Researcher: The target is 2-oxo-4-hydroxy-4-carboxy-5-ureidoimidazoline decarboxylase from Streptomyces, or possibly one domain of it: MARFNALSPEAAQAALMQCCGSRRWAHRVSTHRPYPDLGTLIAAADEASYDLSQADLTEALAAECSEELGHGASYAALLALDAAHAEYERKFGHAFVICLDGHPPEERVAHLLAAIRRRMGHEEDEERSISADELRRVAQARLCDLTHWLTSADGLSGAETGLFAPVG

The starting design is an 84-residue minibinder: SIDEDFEKIKEMIESGADEDEIREYAEEFLENMSPEELFNYMFDLIFFVVKNPELEDISEELLEIIIERIQEAAEEKSRRKRRR

Modelled complex:
């Protein structure tokens, strides 16, 4: 927590935008520092998520990419998912957002396909509400990862860039 | 149902039907599906292939037909909205 609280306003804004692509969300979470613990930070982030306007939510959703299948996906599943993502984005106007936390990699293919199939049948308002909730959960998970990454990257070496999404 | 459709496709293969004949049959049974039905059939097909991996090649060809029809329906809907 100390490392997160000590970030400059500019560094905090940039890091928080990686968690949720709403400038107002990131600003609000940043300006309410310092936080005494992770639980308090998460509570503030949730409150900021519930306070998003429709324009803020549109901004945040536009920053998202539809979730890709990585592990164990057949070519047919990748083809279908690509087509489903395209159709979902055409119908709803934004990426398909889903939090996959709690699912091991080998279960994610079936879960993702089942979820997009089910959610494609929703009315626009219902799906927008579900997308906001999924985005809140994704932002929460990313924020947890960010704080753990900052603690682990305590500046011994290579303390730059690629905050919570190191590829390797 | 996907089971009935693939039972017929299997019979056609055993009788020596080529890819064009199978494609024509697939287009016939897909042509009466709404966009929503096509979308759902696409998922039924993916889960069907998991259980029937020997049908992967034909299933990929059928999937391409389904995707084309979904895209055609989406383009037609966009044209109607643009006329406004």
């Amino acid at each position: 927590m100390a490392r997160f609280n000590a970030l400059s306003p500019e560094a905090a804004q940039a890091a928080l935008m990686q968690c949720c692509g709403s400038r107002r969300w990131a600003h609000r979470v940043s300006t309410h520092r310092p936080y005494p613990d992770l639980g308090t930070l998460i509570a503030a982030a949730d409150e900021a998520s519930y306070d998003l306007s429709q324009a803020d939510l549109t901004e945040a959703l536009a920053a998202e990419c539809s979730e890709e299948l990585g592990h164990g996906a057949s070519y047919a599943a990748l083809l279908a998912l690509d087509a489903a993502h395209a159709e979902y984005e055409r119908k709803f106007g934004h990426a398909f957002v889903i939090c996959l936390d709690g699912h091991p990699p080998e279960e994610r293919v079936a879960h993702l396909l089942a979820a997009i199939r089910r959610r494609m049948g929703h009315e626009e308002d219902e799906e927008r509400s579900i997308s906001a909730d999924e985005l809140r959960r994704v932002a929460q998970a990313r924020l947890c990862d960010l704080t753990h990454w900052l603690t682990s990257a305590d500046g011994l070496s290579g303390a730059e860039t690629g905050l919570f999404a190191p590829v390797g | 149902s996907i089971d009935e459709d693939f039972e017929k496709i299997k019979e056609m293969i055993e009788s020596g039907a080529d890819e064009d004949e199978i494609r024509e049959y697939a287009e016939e049974f897909l042509e009466n599906m709404s966009p929503e039905e096509l979308f759902n059939y696409m998922f039924d097909l993916i889960f069907f292939v998991v259980k029937n991996p020997e049908l992967e090649d034909i299933s990929e060809e059928l999937l391409e037909i389904i995707i084309e029809r979904i895209q055609e329906a989406a383009e037609e809907k966009s044209r109607r909205k643009r006329r406004r």

What is the site like?

Modeller: It is a largely helical surface. One target stretch, from Tyr75 to Arg90, is rich in alanine and includes Leu79 and Glu87. Another carries Leu113, Ile116, Arg117 and Met120. The binder's third helix spans both, with its Asn40 hydrogen-bonded and its Asp44 salt-bridged to target Arg117, while its fourth helix lies along the first stretch. All structures and binding outcomes here are computed, not measured.

Researcher: The first mutant changes binder Pro35 to Tyr. This proline, in the third helix, has no consistent contact with the target. What happens?

Modeller: The edit is expected to help greatly, and the mutant becomes the running best. Tyr35 rests against target Glu87 and hydrogen-bonds to it. Its ring probably spans a gap that proline cannot, bringing a hydroxyl to the carboxylate.

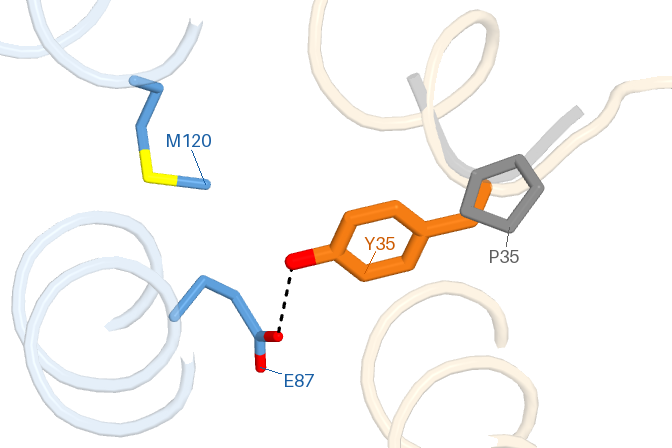
Binder Pro35 to Tyr near target Glu87 and Met120, with the old side chain gray, the new one orange and target residues blue. Here and below, any dashes link polar atoms that lie close in one sampled model; only those that persist from model to model count as bonds in the text.

Researcher: What about binder Leu63 to Val? The leucine sits in the fourth helix, against target Ala76 and Leu79.

Modeller: That comes out far behind the running best in the prediction. Val63 only grazes target Ala76, Leu79 and Ala80, although binder Phe39 picks up target Ala83. Valine is hydrophobic too, but seems too short to fill this space.

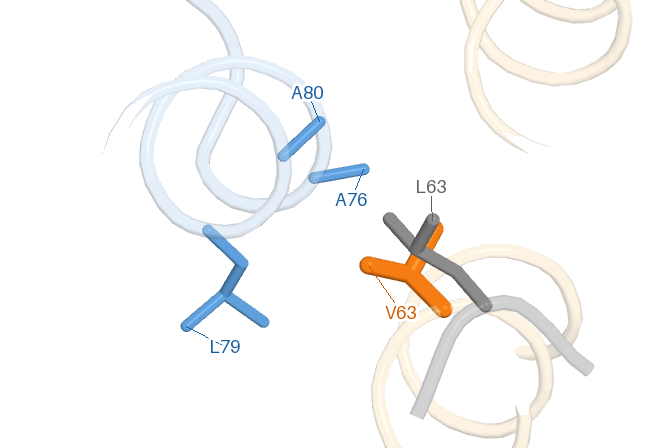
Binder Leu63 to Val, with target Ala76, Leu79 and Ala80.

Researcher: Take these binder edits together: Tyr35 to Lys, Met42 to Val, Ile46 to Leu and Glu60 to Ile. On the target, Tyr35 bonds to Glu87, Met42 touches Ala80 and Ala84, Ile46 covers Ala76 and Ala80, and Glu60 meets Tyr75.

Modeller: The combination is predicted to be strongly deleterious. The binder cannot be placed reliably, so there are no new contacts to interpret. Losing the tyrosine ring or shortening Met42 could matter, but no single edit can be blamed.

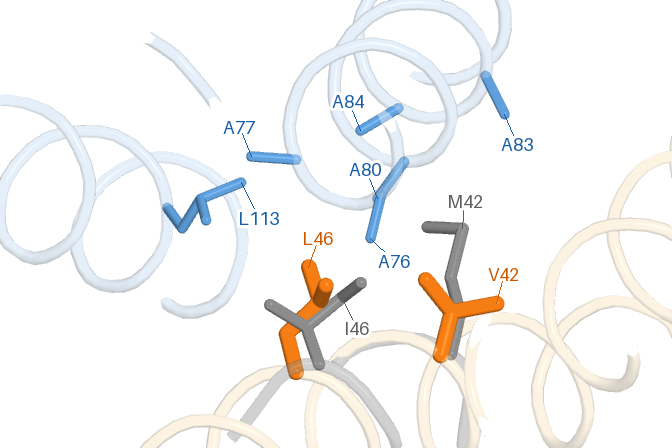
Binder Ile46 to Leu and Met42 to Val, with target Ala76, Ala77, Ala80, Ala83, Ala84 and Leu113.

Researcher: Another mutant changes binder Tyr35 to Phe, Phe47 to Met, Leu63 to His and Ser78 to Ala. Tyr35 bonds to target Glu87, Phe47 brushes target Arg117, and Leu63 lies on target Ala76 and Leu79. Ser78 has no regular partner.

Modeller: These are expected to hurt badly, and the binder's position is again uncertain. Phenylalanine lacks the hydroxyl for target Glu87, and histidine brings polarity to a hydrophobic spot. Either might contribute, but their effects are not separated.

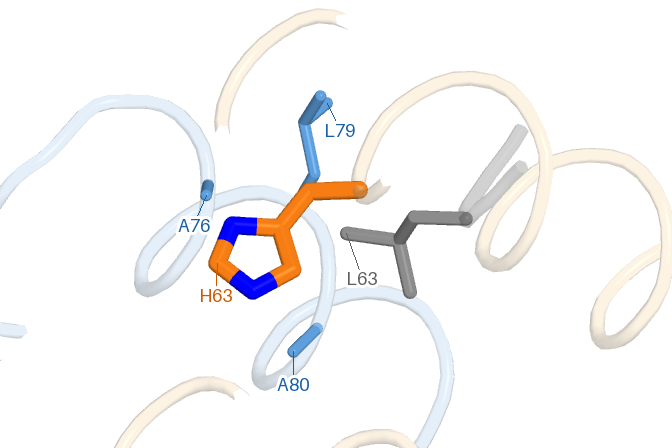
Binder Leu63 to His, with target Ala76, Leu79 and Ala80.

Researcher: How about binder Asn40 to Glu, Met42 to Ile, Glu60 to Phe and Ala74 to Arg? Asn40 hydrogen-bonds to target Arg117, and Met42 touches target Ala80 and Ala84. Glu60 and Ala74 lean on target Tyr75 and Arg90, respectively.

Modeller: This set is predicted to be very harmful, with no trustworthy arrangement of the complex. An arginine beside target Arg90 could bring crowding and charge repulsion, though that is only one candidate cause.

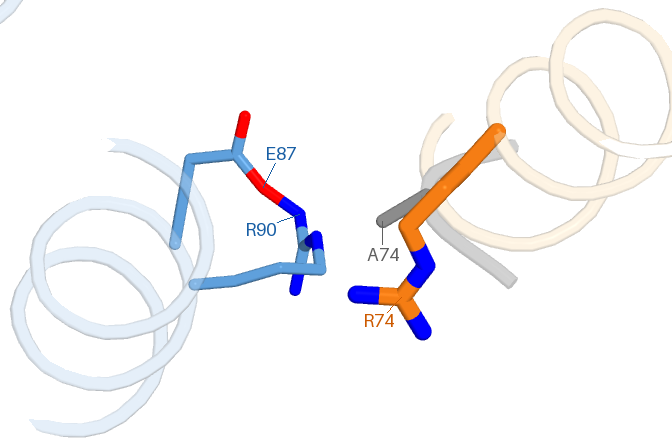
Binder Ala74 to Arg, with target Glu87 and Arg90.

Researcher: And binder Phe43 to Trp alone? The phenylalanine reaches from the third helix to target Leu113, Ile116 and Arg117.

Modeller: In the prediction it falls far behind. This one edit is enough to leave the binder without a dependable placement. The likely explanation is that the space suits a phenyl ring and cannot take the larger indole. The running best still carries only Tyr35.

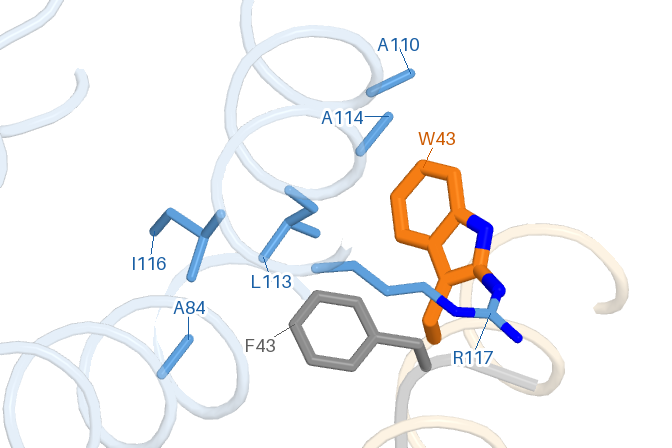
Binder Phe43 to Trp, with target Ala84, Ala110, Leu113, Ala114, Ile116 and Arg117.

Researcher: Further along that helix, binder Val50 makes no lasting contact with the target. What does Val50 to Met do?

Modeller: It is predicted to be beneficial, and Met50 joins Tyr35 in the running best. The methionine reaches target Ala110. Binder Ile46 also gains target Ala77 and Leu113, while binder Met42 trades target Ala80 for Ala83. A longer, flexible side chain appears to extend the hydrophobic interface and let its neighbours settle differently.

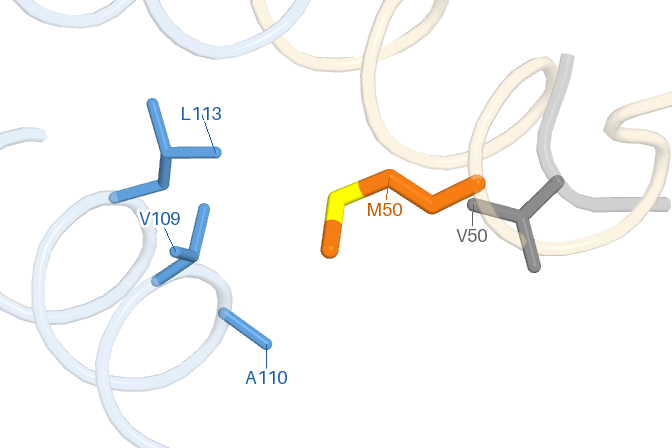
Binder Val50 to Met, with target Val109, Ala110 and Leu113.

Researcher: Consider binder Leu63 to Ala, at the position that touches target Ala76 and Leu79.

Modeller: It is expected to hurt, so the leucine stays. Ala63 keeps only a faint touch on target Ala76. Binder Met42 shifts from target Ala84 to Ala80, and binder Glu56 exchanges a hydrogen bond with target Ser74 for simple contact. As with valine, too little reach is the probable cause.

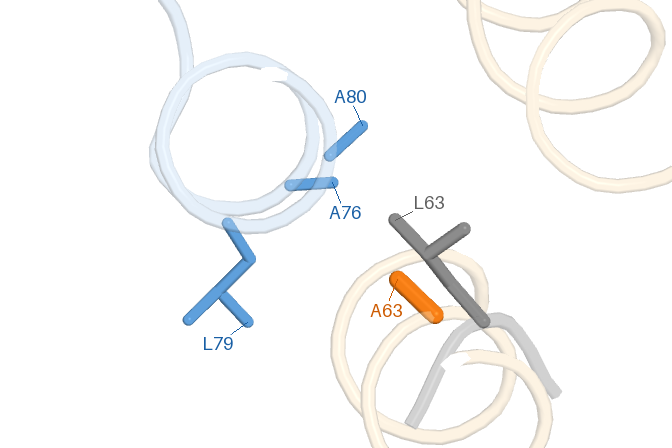
Binder Leu63 to Ala, with target Ala76, Leu79 and Ala80.

Researcher: Binder Ile46 now touches target Ala76, Ala77, Ala80 and Leu113. How does Ile46 to Val fare?

Modeller: The edit is predicted to be neutral and is not carried forward. Val46 retains only target Ala77, and binder Glu56 loses its bond to target Ser74. Binder Met42 regains target Ala80, which may partly compensate, but the contacts do not fully explain the tolerance.

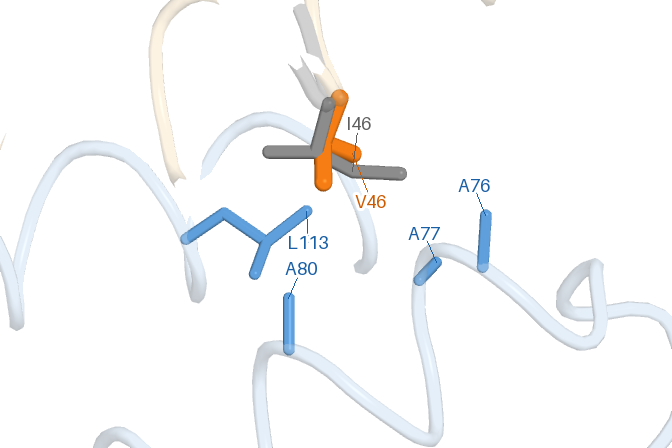
Binder Ile46 to Val, with target Ala76, Ala77, Ala80 and Leu113.

Researcher: What of binder Glu68 to Ala? This glutamate is in the fourth helix and has no steady hold on the target.

Modeller: It comes out level in the prediction, and the running best keeps Glu68. The alanine does not engage the target either, which probably explains the result. Elsewhere, binder Met50 adds target Val109, and the bond from binder Glu56 to target Ser74 disappears.

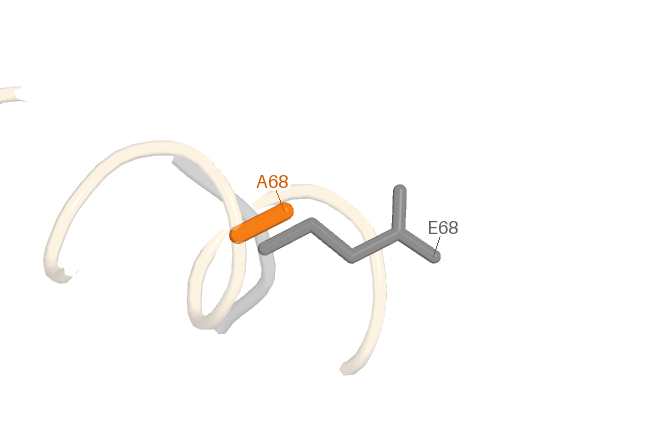
Binder Glu68 to Ala, with no target residue near enough to draw.

Researcher: Its neighbour in the binder, Ile67, rests on target Leu79 and Ala83. What about Ile67 to Phe?

Modeller: That is predicted to be highly deleterious. Phe67 keeps target Ala83 but touches Asp82 in place of Leu79. Binder Phe39 loses target Met120, while binder Met42 gains target Ala80. The ring seems too bulky for the isoleucine's place, and ends up beside a carboxylate, a poor substitute for a leucine.

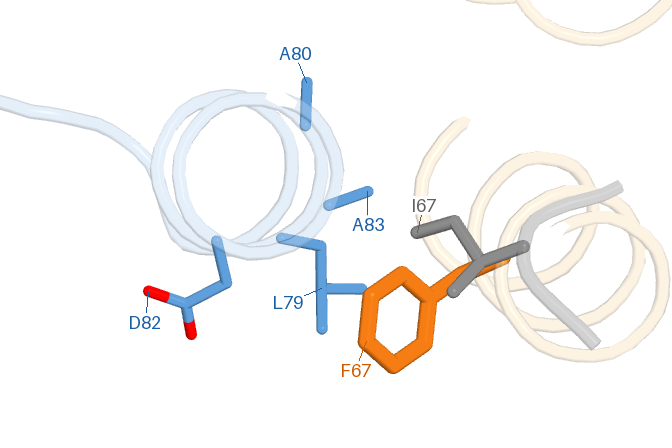
Binder Ile67 to Phe, with target Leu79, Ala80, Asp82 and Ala83.

Researcher: Now take binder Phe47 to Ile, Glu60 to Arg, Glu64 to Lys and Ile67 to Lys. On the target, Phe47 now covers Leu113 and Ala114, Glu60 meets Tyr75 and Ala76, Glu64 skims Tyr75 and Leu79, and Ile67 touches Leu79 and Ala83.

Modeller: Together they are expected to hurt severely. Binder Lys67 forms a salt bridge with target Asp82, Lys64 settles on target Leu79, and Tyr35 adds a hydrogen bond to target Arg90. However, binder Ile47 merely brushes target Arg117, while Lys67 loses target Leu79, Arg60 loses target Ala76, and Ile46 loses target Ala77. Binder Glu56 also releases target Ser74. The new polar contacts apparently cannot repay the lost packing, though no edit is isolated.

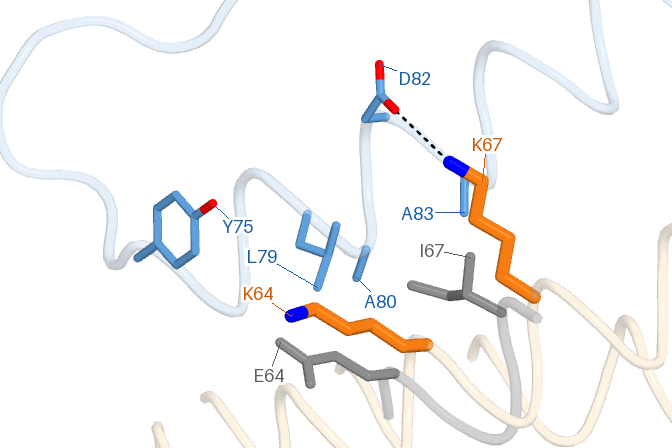
Binder Ile67 to Lys and Glu64 to Lys, with target Tyr75, Leu79, Ala80, Asp82 and Ala83.

Researcher: Now take binder Ser15 to Ala, Leu38 to Ile, Glu60 to Val and Glu64 to Lys. Ser15, in the first helix, and Leu38, in the third, have no regular target contact. Glu60 meets target Tyr75 and Ala76, and Glu64 skims target Tyr75 and Leu79.

Modeller: This mutant comes out ahead in the prediction, and all four edits enter the running best. Binder Ala15 and Ile38 stay clear of the target. Val60 keeps the glutamate's partners, Lys64 lies against target Leu79, and binder Glu56 gains a hydrogen bond to the backbone of target Tyr75. Valine and lysine's hydrocarbon stem may suit this nonpolar patch better than two carboxylates. The credit belongs to the group, though, and Lys64 also appears in the previous mutant.

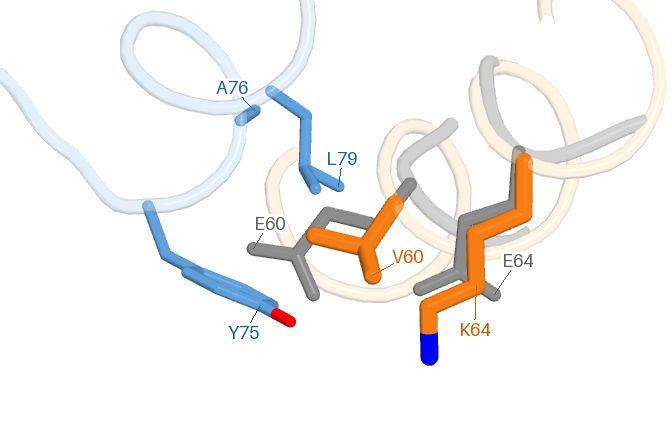
Binder Glu60 to Val and Glu64 to Lys, with target Tyr75, Ala76 and Leu79.

Researcher: What does binder Ile46 to Leu do by itself? The isoleucine still touches target Ala76, Ala77, Ala80 and Leu113.

Modeller: It is predicted to be harmful, so Ile46 remains. Leucine touches the same residues, and binder Phe43 gains target Ile116, but binder Glu56 loses its bond to the backbone of target Tyr75. Since valine is tolerated in an earlier design, this position may prefer branching next to the backbone, which valine and isoleucine share.

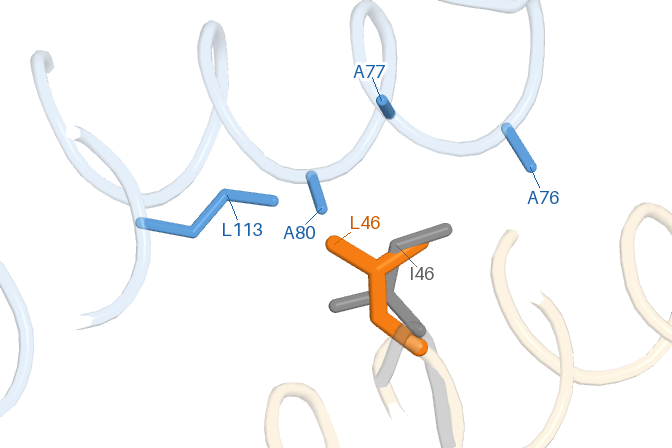
Binder Ile46 to Leu, with target Ala76, Ala77, Ala80 and Leu113.

Researcher: And binder Gln71 to Arg, at a fourth-helix position with no consistent target contact?

Modeller: The change is predicted to be harmless but brings no gain, and it is not kept. Arg71 finds no lasting partner, even with target Glu87 nearby. Proximity to an opposite charge does not guarantee a salt bridge.

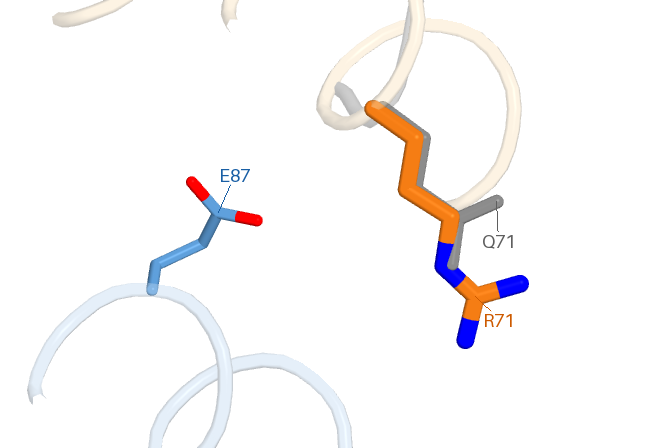
Binder Gln71 to Arg, with target Glu87.

Researcher: What about binder Glu21 to Val? The glutamate is in the second helix and does not engage the target.

Modeller: That is predicted to be neutral, presumably because valine is also away from the interface. The running best is unchanged.

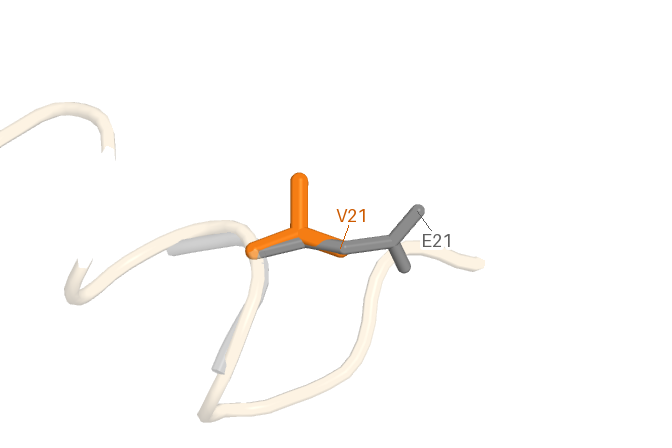
Binder Glu21 to Val, with no target residue within drawing range.

Researcher: Which design is best overall?

Modeller: The one carrying binder Ser15 to Ala, Pro35 to Tyr, Leu38 to Ile, Val50 to Met, Glu60 to Val and Glu64 to Lys. It comes out far ahead of the start in the prediction, with a confidently modelled interface. Its sequence is: SIDEDFEKIKEMIEAGADEDEIREYAEEFLENMSYEEIFNYMFDLIFFVMKNPELEDISVELLKIIIERIQEAAEEKSRRKRRR

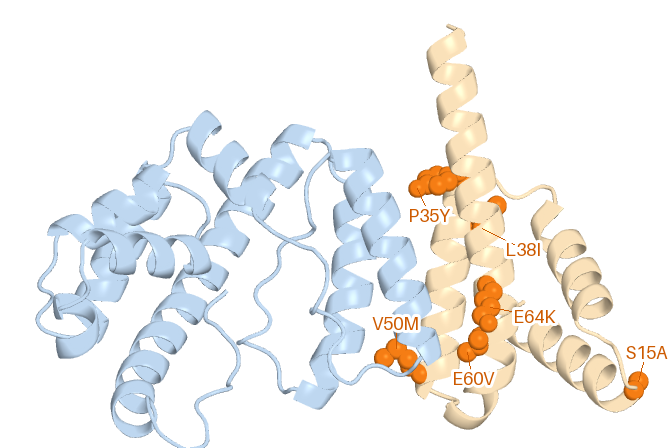
The whole final complex, with the target pale blue, the binder pale orange and side chains that differ from the start as orange spheres.

Researcher: So what does this target want from a binder?

Modeller: The predictions favor closely fitted hydrophobic side chains over its alanine-rich helices. In the binder's third helix, Phe39, Met42, Phe43, Ile46 and Phe47 supply that cover, and Met50 extends it to target Ala110. In the fourth, Leu63 and Ile67 fit the stretch from target Ala76 to Ala83, with Val60 and Lys64 favored as part of a group. Polar contacts border this core: binder Tyr35 to target Glu87, binder Asn40 and Asp44 to target Arg117, and binder Glu56 to the backbone of target Tyr75 and Ala76. Of those residues, only Tyr35 has support from a single edit.

The predictions argue against larger rings at binder positions 43 and 67, shorter side chains at 63, leucine at 46 and, more tentatively, trading hydrophobic packing for charge. They favor adding reach at the interface's edge, as at binder positions 35 and 50, while preserving the fit at its centre.